# Side-chain preferences of a nanobody modelled against YwpF

The nanobody examined here covered a surface of the Oceanobacillus YwpF protein built mostly from β-strands, where hydrophobic side chains lay among charged ones. All structures were predicted, and every statement about binding rests on a computed assessment of their interfaces, not on measurement.

Target sequence: MKTFKLRKLVILDYDKGLEGTEVNLIDGLIINREDDYDTWLIEGFINHSYWEYFKDKQNEELMVQATITKDTNEPASFITKLTEMHEIGNQMNVMLMGKIIDKQKKDVEQLLTTLIEKGYEGDNLIQKFKEIY

Starting nanobody: ELQLVESGGGLVQAGGSLTVSCAASGFTSSDYVDGWSRQAPGKERELVAYIFNEWSAYYEDTVKGRFTISRDNAKNTLYLQMNSLKPEDTAMYYCARTDVDRGMKEYWGQGTQVTVSG

Predicted starting complex, target first:
């Protein structure tokens, strides 16, 4: 298990092209589990105002971009699912679990743009991305 | 000397309960990620639970609802309350501490054995 500081988290929103929703982190953590499945955990401690946004995403695969350790680092891309969300007073905790994409941000965004232009949406977009990358 | 020392392991019947503890000593930072991992014979060590902040904890799916992680900062002690124990929970239980103030440096205890029979 290897633990890192999560500096920035962006959820890619396919319905609006490549516009991302930057999640305003109060605090953040990312863990490489170093298991047989190469699973990563991404945890955000955030304002409760994100509750309905994430509630609408509970059954979706989410492509996210995470800046790890230093604010100036190139973000890494992940295909994840929301595994938990918890209310904590005026804040909330959100947990994503998934796999790292072994490509740079620019290459990920270029492939997504191409697939969106061909008419792929939602789960079909993610499934087609997985087949090609 | 920085140390993590687990205690409270033992033999327990299936369906029983057990609390394991981890005493931290010599640590001078203020921001830690603390957790429990376990290793069964012939298996890789697996994450069980961790505390990121005082308001939230993570649990593996196989222990969720049965195990509770907690931390007493005044005593520098991490706890894992294990209820409804199953033979599959038999493992060496390790506490781990990650020092956020020291570049995410990771410290491990020596482990405490939990054996669930029946």
């Amino acid at each position: 298990m290897k633990t890192f500081k999560l500096r920035k988290l962006v959820i890619l929103d396919y319905d609006k092209g490549l516009e991302g929703t930057e999640v305003n982190l109060i605090d953040g953590l990312i863990i490489n589990r170093e298991d047989d499945y190469d699973t990563w955990l991404i945890e955000g401690f955030i304002n409760h105002s994100y509750w309905e946004y994430f509630k609408d995403k509970q059954n979706e695969e989410l492509m996210v971009q995470a800046t790890i350790t230093k604010d100036t680092n190139e973000p890494a891309s992940f295909i994840t699912k929301l595994t938990e969300m918890h209310e904590i007073g005026n804040q909330m905790n959100v947990m994503l679990m998934g796999k790292i994409i072994d490509k740079q941000k620019k290459d990920v965004e270029q492939l997504l743009t191409t697939l969106i232009e061909k008419g792929y949406e939602g789960d079909n977009l993610i499934q087609k991305f997985k087949e090609i990358y | 000397e920085l140390q993590l020392v687990e205690s409270g392991g033992g033999l327990v019947q299936a369906g029983g309960s057990l609390t394991v503890s981890c005493a931290a000593s010599g640590f001078t930072s203020s921001d830690y990620v603390d957790g429990w991992s376990r290793q069964a014979p012939g298996k890789e060590r697996e994450l069980v639970a961790y505390i990121f902040n005082e308001w939230s904890a993570y649990y593996e799916d196989t222990v969720k609802g049965r195990f509770t992680i907690s931390r007493d900062n005044a005593k520098n002690t991490l706890y894992l309350q294990m209820n409804s124990l199953k033979p599959e929970d038999t493992a060496m239980y390790y506490c781990a501490r990650t020092d956020v103030d020291r570049g995410m440096k990771e410290y491990w205890g020596q482990g405490t054995q939990v054996t669930v029979s029946g």

Residues are numbered sequentially along each chain, not by an antibody scheme. Initially, the binder's CDR2 loop lay across the target's Leu29, Glu43 and Met95, while CDR3 reached the N-terminal strand. Framework residues Glu60 and Lys64 formed salt bridges with target Arg33 and Glu84, respectively. Each mutant was built on, and compared with, the best design so far, called the incumbent.

## 1. V33L/F52I

Binder Val33 rested on target Leu29, and Phe52 covered Asp27, Gly28, Leu29 and Glu43. Swapping both was predicted to be deleterious, and the starting design stayed. The mutant could not be placed reliably on the target, so neither swap could be blamed individually.

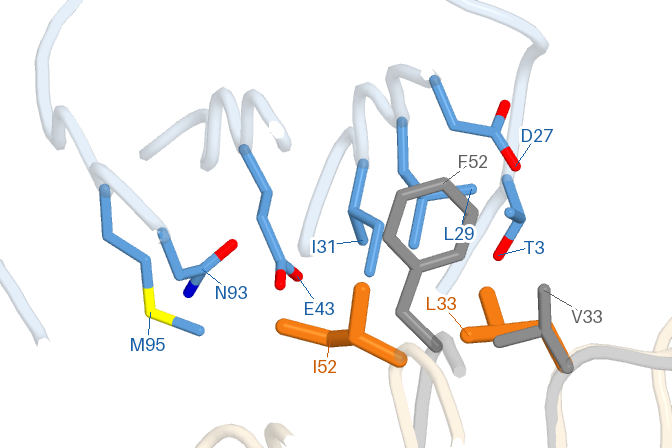
V33L/F52I overlaid on the earlier design's pose near target Asp27, Leu29 and Glu43, with old side chains gray, new ones orange and target residues blue. Each close-up shows one of several predicted models, with close polar atoms joined by dashes; the text follows the consensus of the predictions, so the two can differ.

## 2. F52M

Binder Phe52, lying over target Asp27 through Leu29, was changed alone. Predicted affinity decreased. No dependable binding orientation emerged, but a flat ring may fit over Gly28 better than flexible methionine does.

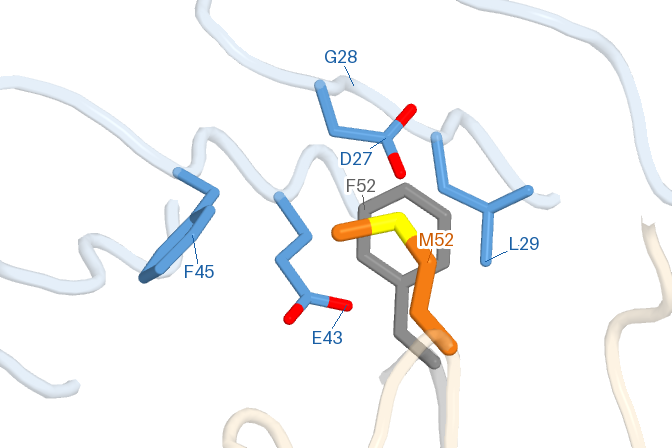
F52M beside target Asp27, Gly28 and Leu29.

## 3. Y50I/E106V

Binder Tyr50 contacted target Leu29 and Ile31 and hydrogen-bonded to Glu43, whereas Glu106 only grazed Met1. The mutant was predicted to bind more weakly. Its placement was uncertain, although losing the more engaged tyrosine seemed the likelier cause.

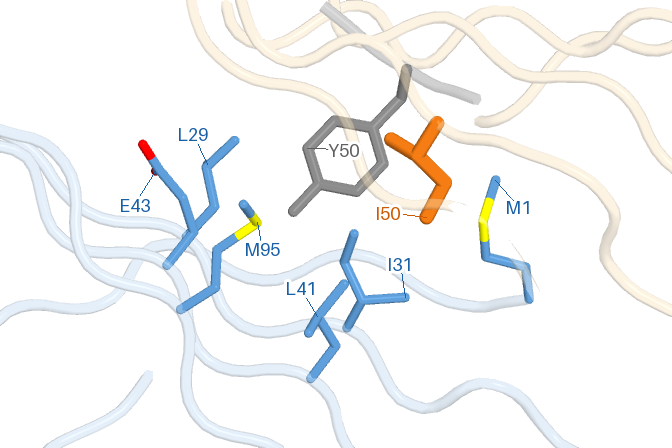
Y50I near target Leu29, Ile31 and Glu43.

## 4. V100F

Val100, in the binder's CDR3, had no consistent contact with the target. Phenylalanine here was predicted to stabilize the complex greatly, and this mutant became the incumbent. The ring lay against target Thr3, Phe4, Lys5 and Leu29, probably burying surface beyond valine's reach. Binder Asp31 gained a salt bridge to Lys5, though it also approached the like-charged Asp27, and binder Met104 exchanged its contact with Thr3 for one with Thr69.

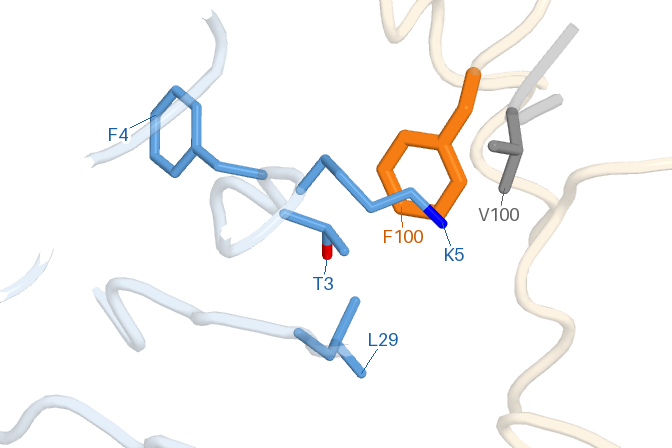
V100F with target Thr3, Phe4, Lys5 and Leu29.

## 5. Y58H/Y59H

Binder Tyr58 sat against target Leu41 and Met95, while Tyr59 brushed Glu84. The paired swaps were predicted to be neutral and were not retained. His58 kept the packing and added a hydrogen bond to Glu84, suggesting that another flat ring could serve here. His59 made no lasting contact.

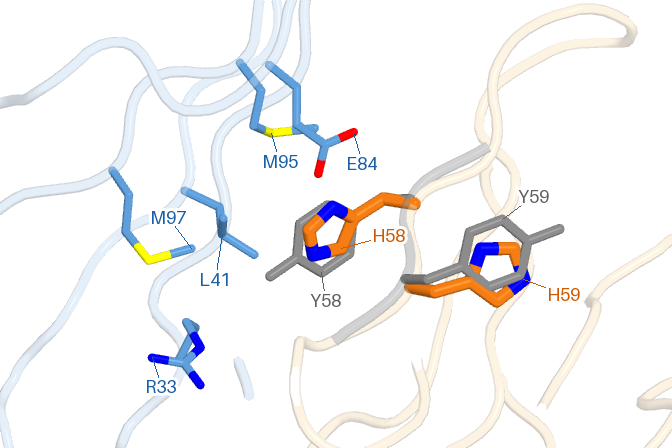
Y58H/Y59H near target Leu41, Glu84 and Met95.

## 6. W55V/A57T

In CDR2, Trp55 leaned on target Ile88, and Ala57 scarcely reached Met95. Predicted affinity increased, and both swaps were carried forward. Val55 contacted Phe45 as well as Ile88, while Thr57 remained peripheral. Binder Asn53 gained contact with Asp27, and Phe52 lost Glu43. The compact valine may have let the loop settle closer, although neither swap was tested alone.

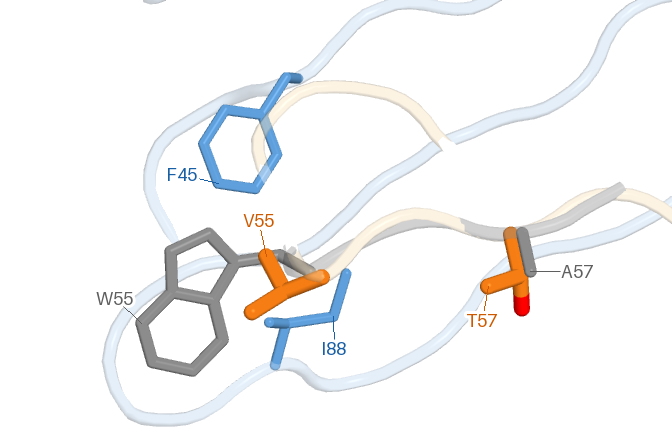
W55V/A57T with target Phe45 and Ile88.

## 7. F100Q/M104T

Binder Phe100 spanned target Thr3 through Lys5 and Leu29, and Met104 touched Phe4 and Thr69. Replacing both was predicted to be strongly deleterious. Gln100 retained only Lys5, hydrogen-bonding to its backbone, and Thr104 retained only Phe4. The new polar bonding apparently could not compensate for the lost nonpolar packing.

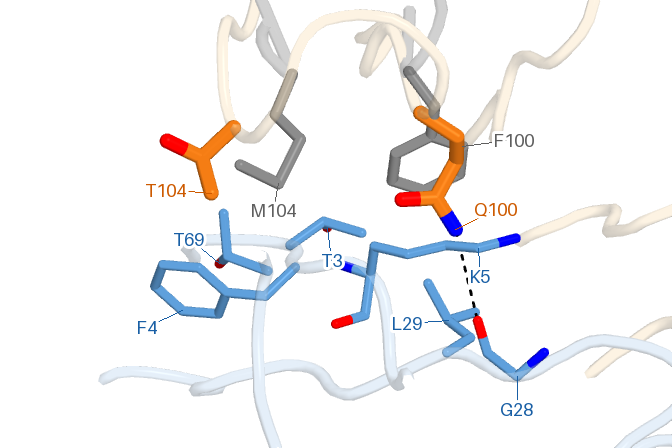
F100Q/M104T beside target Thr3, Phe4, Lys5 and Thr69.

## 8. Y58F/F100M

These swaps altered binder Tyr58, on target Leu41 and Met95, and Phe100, on the N-terminal strand and Leu29. Predicted affinity decreased sharply. Phe58 preserved the tyrosine's packing, but Met100 reached only Lys5, and the salt bridges from binder Asp31 and Glu60 disappeared. Loss of the ring at position 100 was the likelier cause, although the missing hydroxyl at 58 may have contributed.

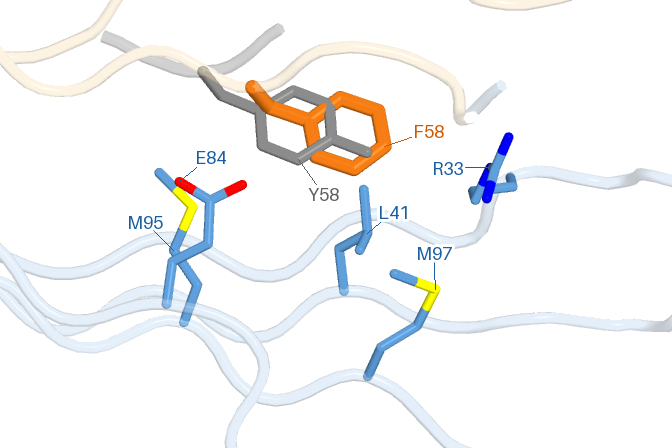
Y58F near target Arg33, Leu41 and Met95.

## 9. N53Y/S56R

Binder Asn53 adjoined target Asp27 and Phe45, and Ser56 hydrogen-bonded to Glu43 and Asn93. Predicted affinity was essentially unchanged, so the incumbent stood. Arg56 formed salt bridges with Asp27 and Glu43 and lay along Phe45, but Tyr53 disengaged and binder Tyr50 lost its hydrogen bond to Glu43. The gains and losses plausibly cancelled.

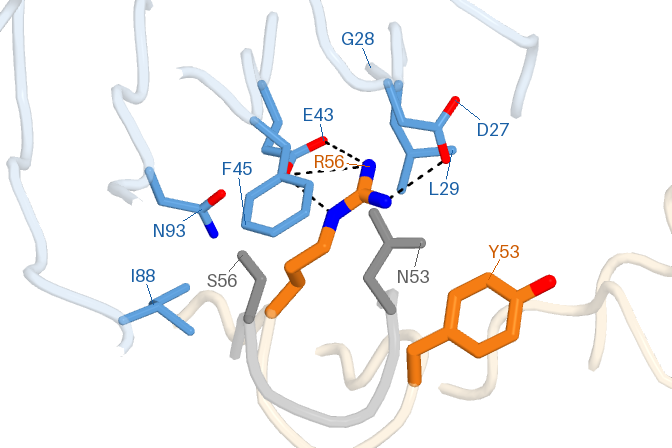
N53Y/S56R with target Asp27, Glu43 and Phe45.

## 10. N53L/M104D

Binder Asn53, beside target Asp27 and Phe45, was swapped together with Met104, which touched Phe4 and Thr69. This mutant was predicted to bind more tightly and replaced the incumbent. Leu53 kept the same partners, perhaps offering Phe45 a better nonpolar surface. Asp104 fitted against Phe4, Lys5 and Thr69, hydrogen-bonding to Thr69 and the Lys5 backbone. Binder Glu106 also bonded to the Thr3 backbone, while Phe100 left Leu29. Either swap could have supplied the benefit.

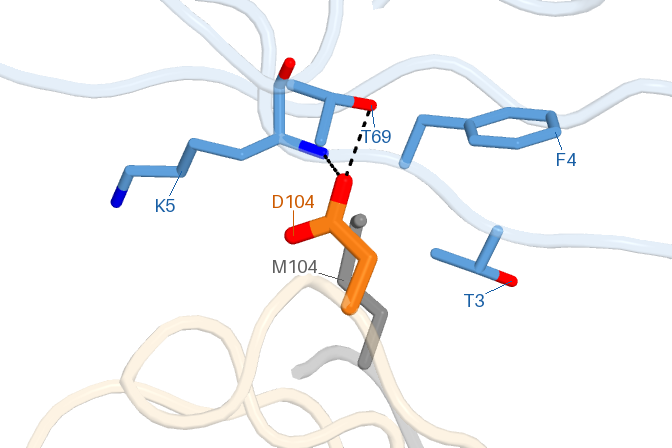
M104D beside target Phe4, Lys5 and Thr69.

## 11. V55I/T98I

Binder Val55 contacted target Phe45 and Ile88, and Thr98 contacted Thr3. Isoleucine at both positions was predicted to be neutral and was not adopted. Ile98 still met Thr3, while Ile55 touched Asp27 and Phe45, which binder Leu53 gave up. Packing seemed to have been redistributed without net gain.

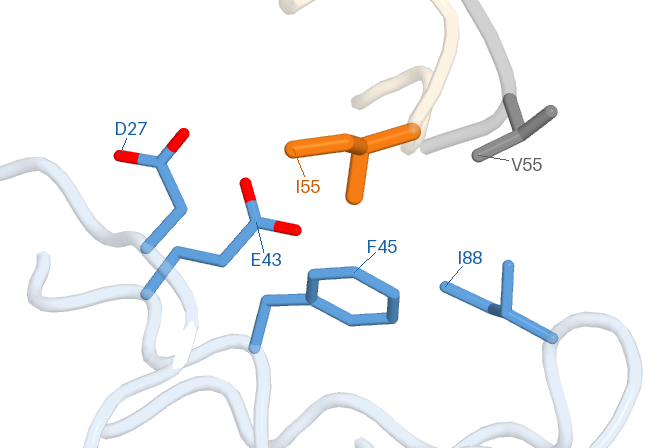
V55I near target Asp27, Phe45 and Ile88.

## 12. D104T/E106Q

Binder Asp104 hydrogen-bonded to target Thr69 and the Lys5 backbone, and Glu106 to the Thr3 backbone. The swaps left predicted stability about the same, and the incumbent remained. Those bonds vanished: Thr104 touched only Phe4, and Gln106 skimmed the N-terminus. New packing of binder Phe100 on Leu29 and Ser56 on Phe45 may have compensated, or the bonds may have contributed little.

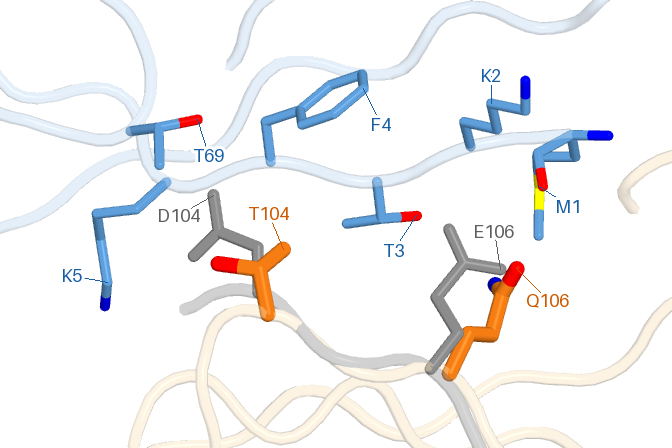
D104T/E106Q with target Met1 through Lys5 and Thr69.

## 13. Y50R

Binder Tyr50 now covered target Leu29, Ile31 and Leu41 while hydrogen-bonding to Glu43. Arginine was predicted to destabilize the complex severely. It formed a salt bridge with Glu43 but kept only Leu29 among the hydrophobic partners. Charge pairing probably could not repay the lost packing and the cost of stripping water from arginine.

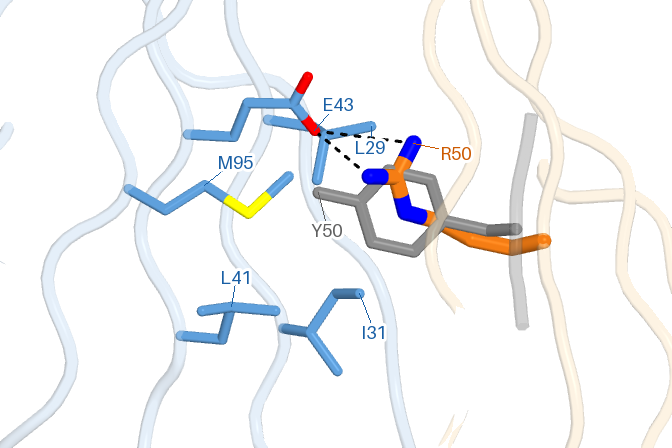
Y50R among target Leu29, Ile31, Leu41 and Glu43.

## 14. V55F/D104N

Binder Val55 lay on target Phe45 and Ile88, and Asp104 engaged Phe4, Lys5 and Thr69. Weaker binding was predicted for the double mutant. Phe55 kept valine's partners, but Asn104 made only glancing contact, and binder Glu106 and Trp108 lost their holds on Thr3 and Met1. Because mutant 12 had tolerated similar hydrogen-bond losses, bulk at position 55 may have mattered, though the contacts did not settle this.

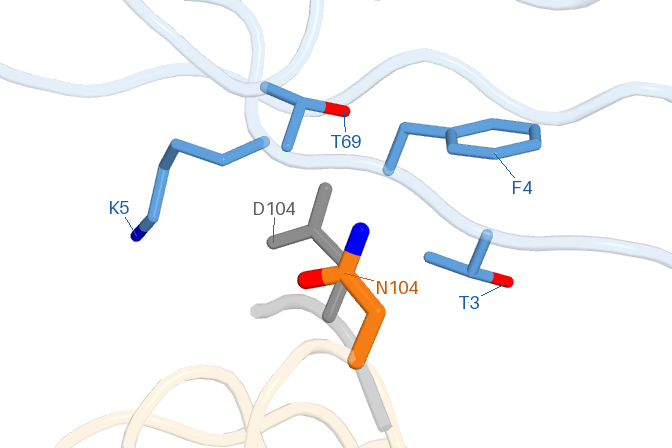
D104N beside target Phe4, Lys5 and Thr69.

## 15. T57Y/Y58I

Binder Thr57 lightly touched target Met95, while Tyr58 rested on Leu41 and Met95. Together, the swaps were predicted to be deleterious. Tyr57 found no stable partner, and Ile58 lost Leu41. A branched side chain may cover this patch less well than a ring, although position 57 could share responsibility.

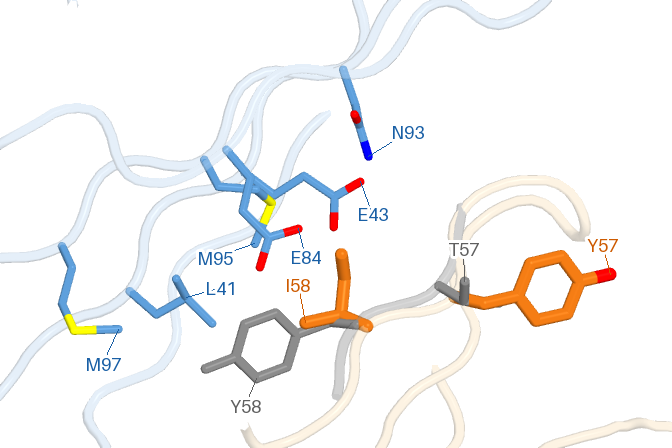
T57Y/Y58I near target Leu41 and Met95.

## The resulting design and the target's preferences

The best design was mutant 10, which carried N53L/W55V/A57T/V100F/M104D. Its interface was modelled with confidence, and it was predicted to bind far more tightly than the starting nanobody.

Final sequence: ELQLVESGGGLVQAGGSLTVSCAASGFTSSDYVDGWSRQAPGKERELVAYIFLEVSTYYEDTVKGRFTISRDNAKNTLYLQMNSLKPEDTAMYYCARTDFDRGDKEYWGQGTQVTVSG

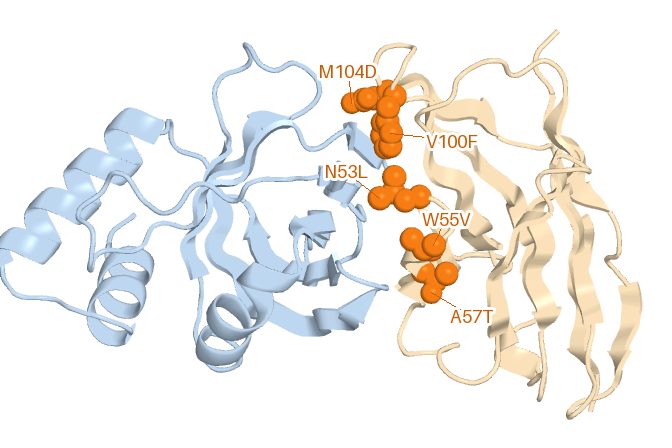
The final complex, with the target pale blue, the binder pale orange and side chains differing from the start as orange spheres.

The predictions favored a binder that laid aromatic rings across the target's strands. Single swaps supported binder Phe100 against target Thr3 through Lys5, Phe52 over Asp27 through Leu29, and Tyr50 on Leu29, Ile31 and Leu41, with a hydrogen bond to Glu43.

Paired swaps suggested, less firmly, a ring at binder position 58 over target Leu41 and Met95, and a compact aliphatic residue at 55 beside Phe45. Binder Leu53 and Asp104 were favored together, although the aspartate's hydrogen bonds appeared dispensable. The models chiefly disfavored replacing the rings at 50, 52 and 100 with flexible or branched side chains, even when the replacement offered a new hydrogen bond or salt bridge.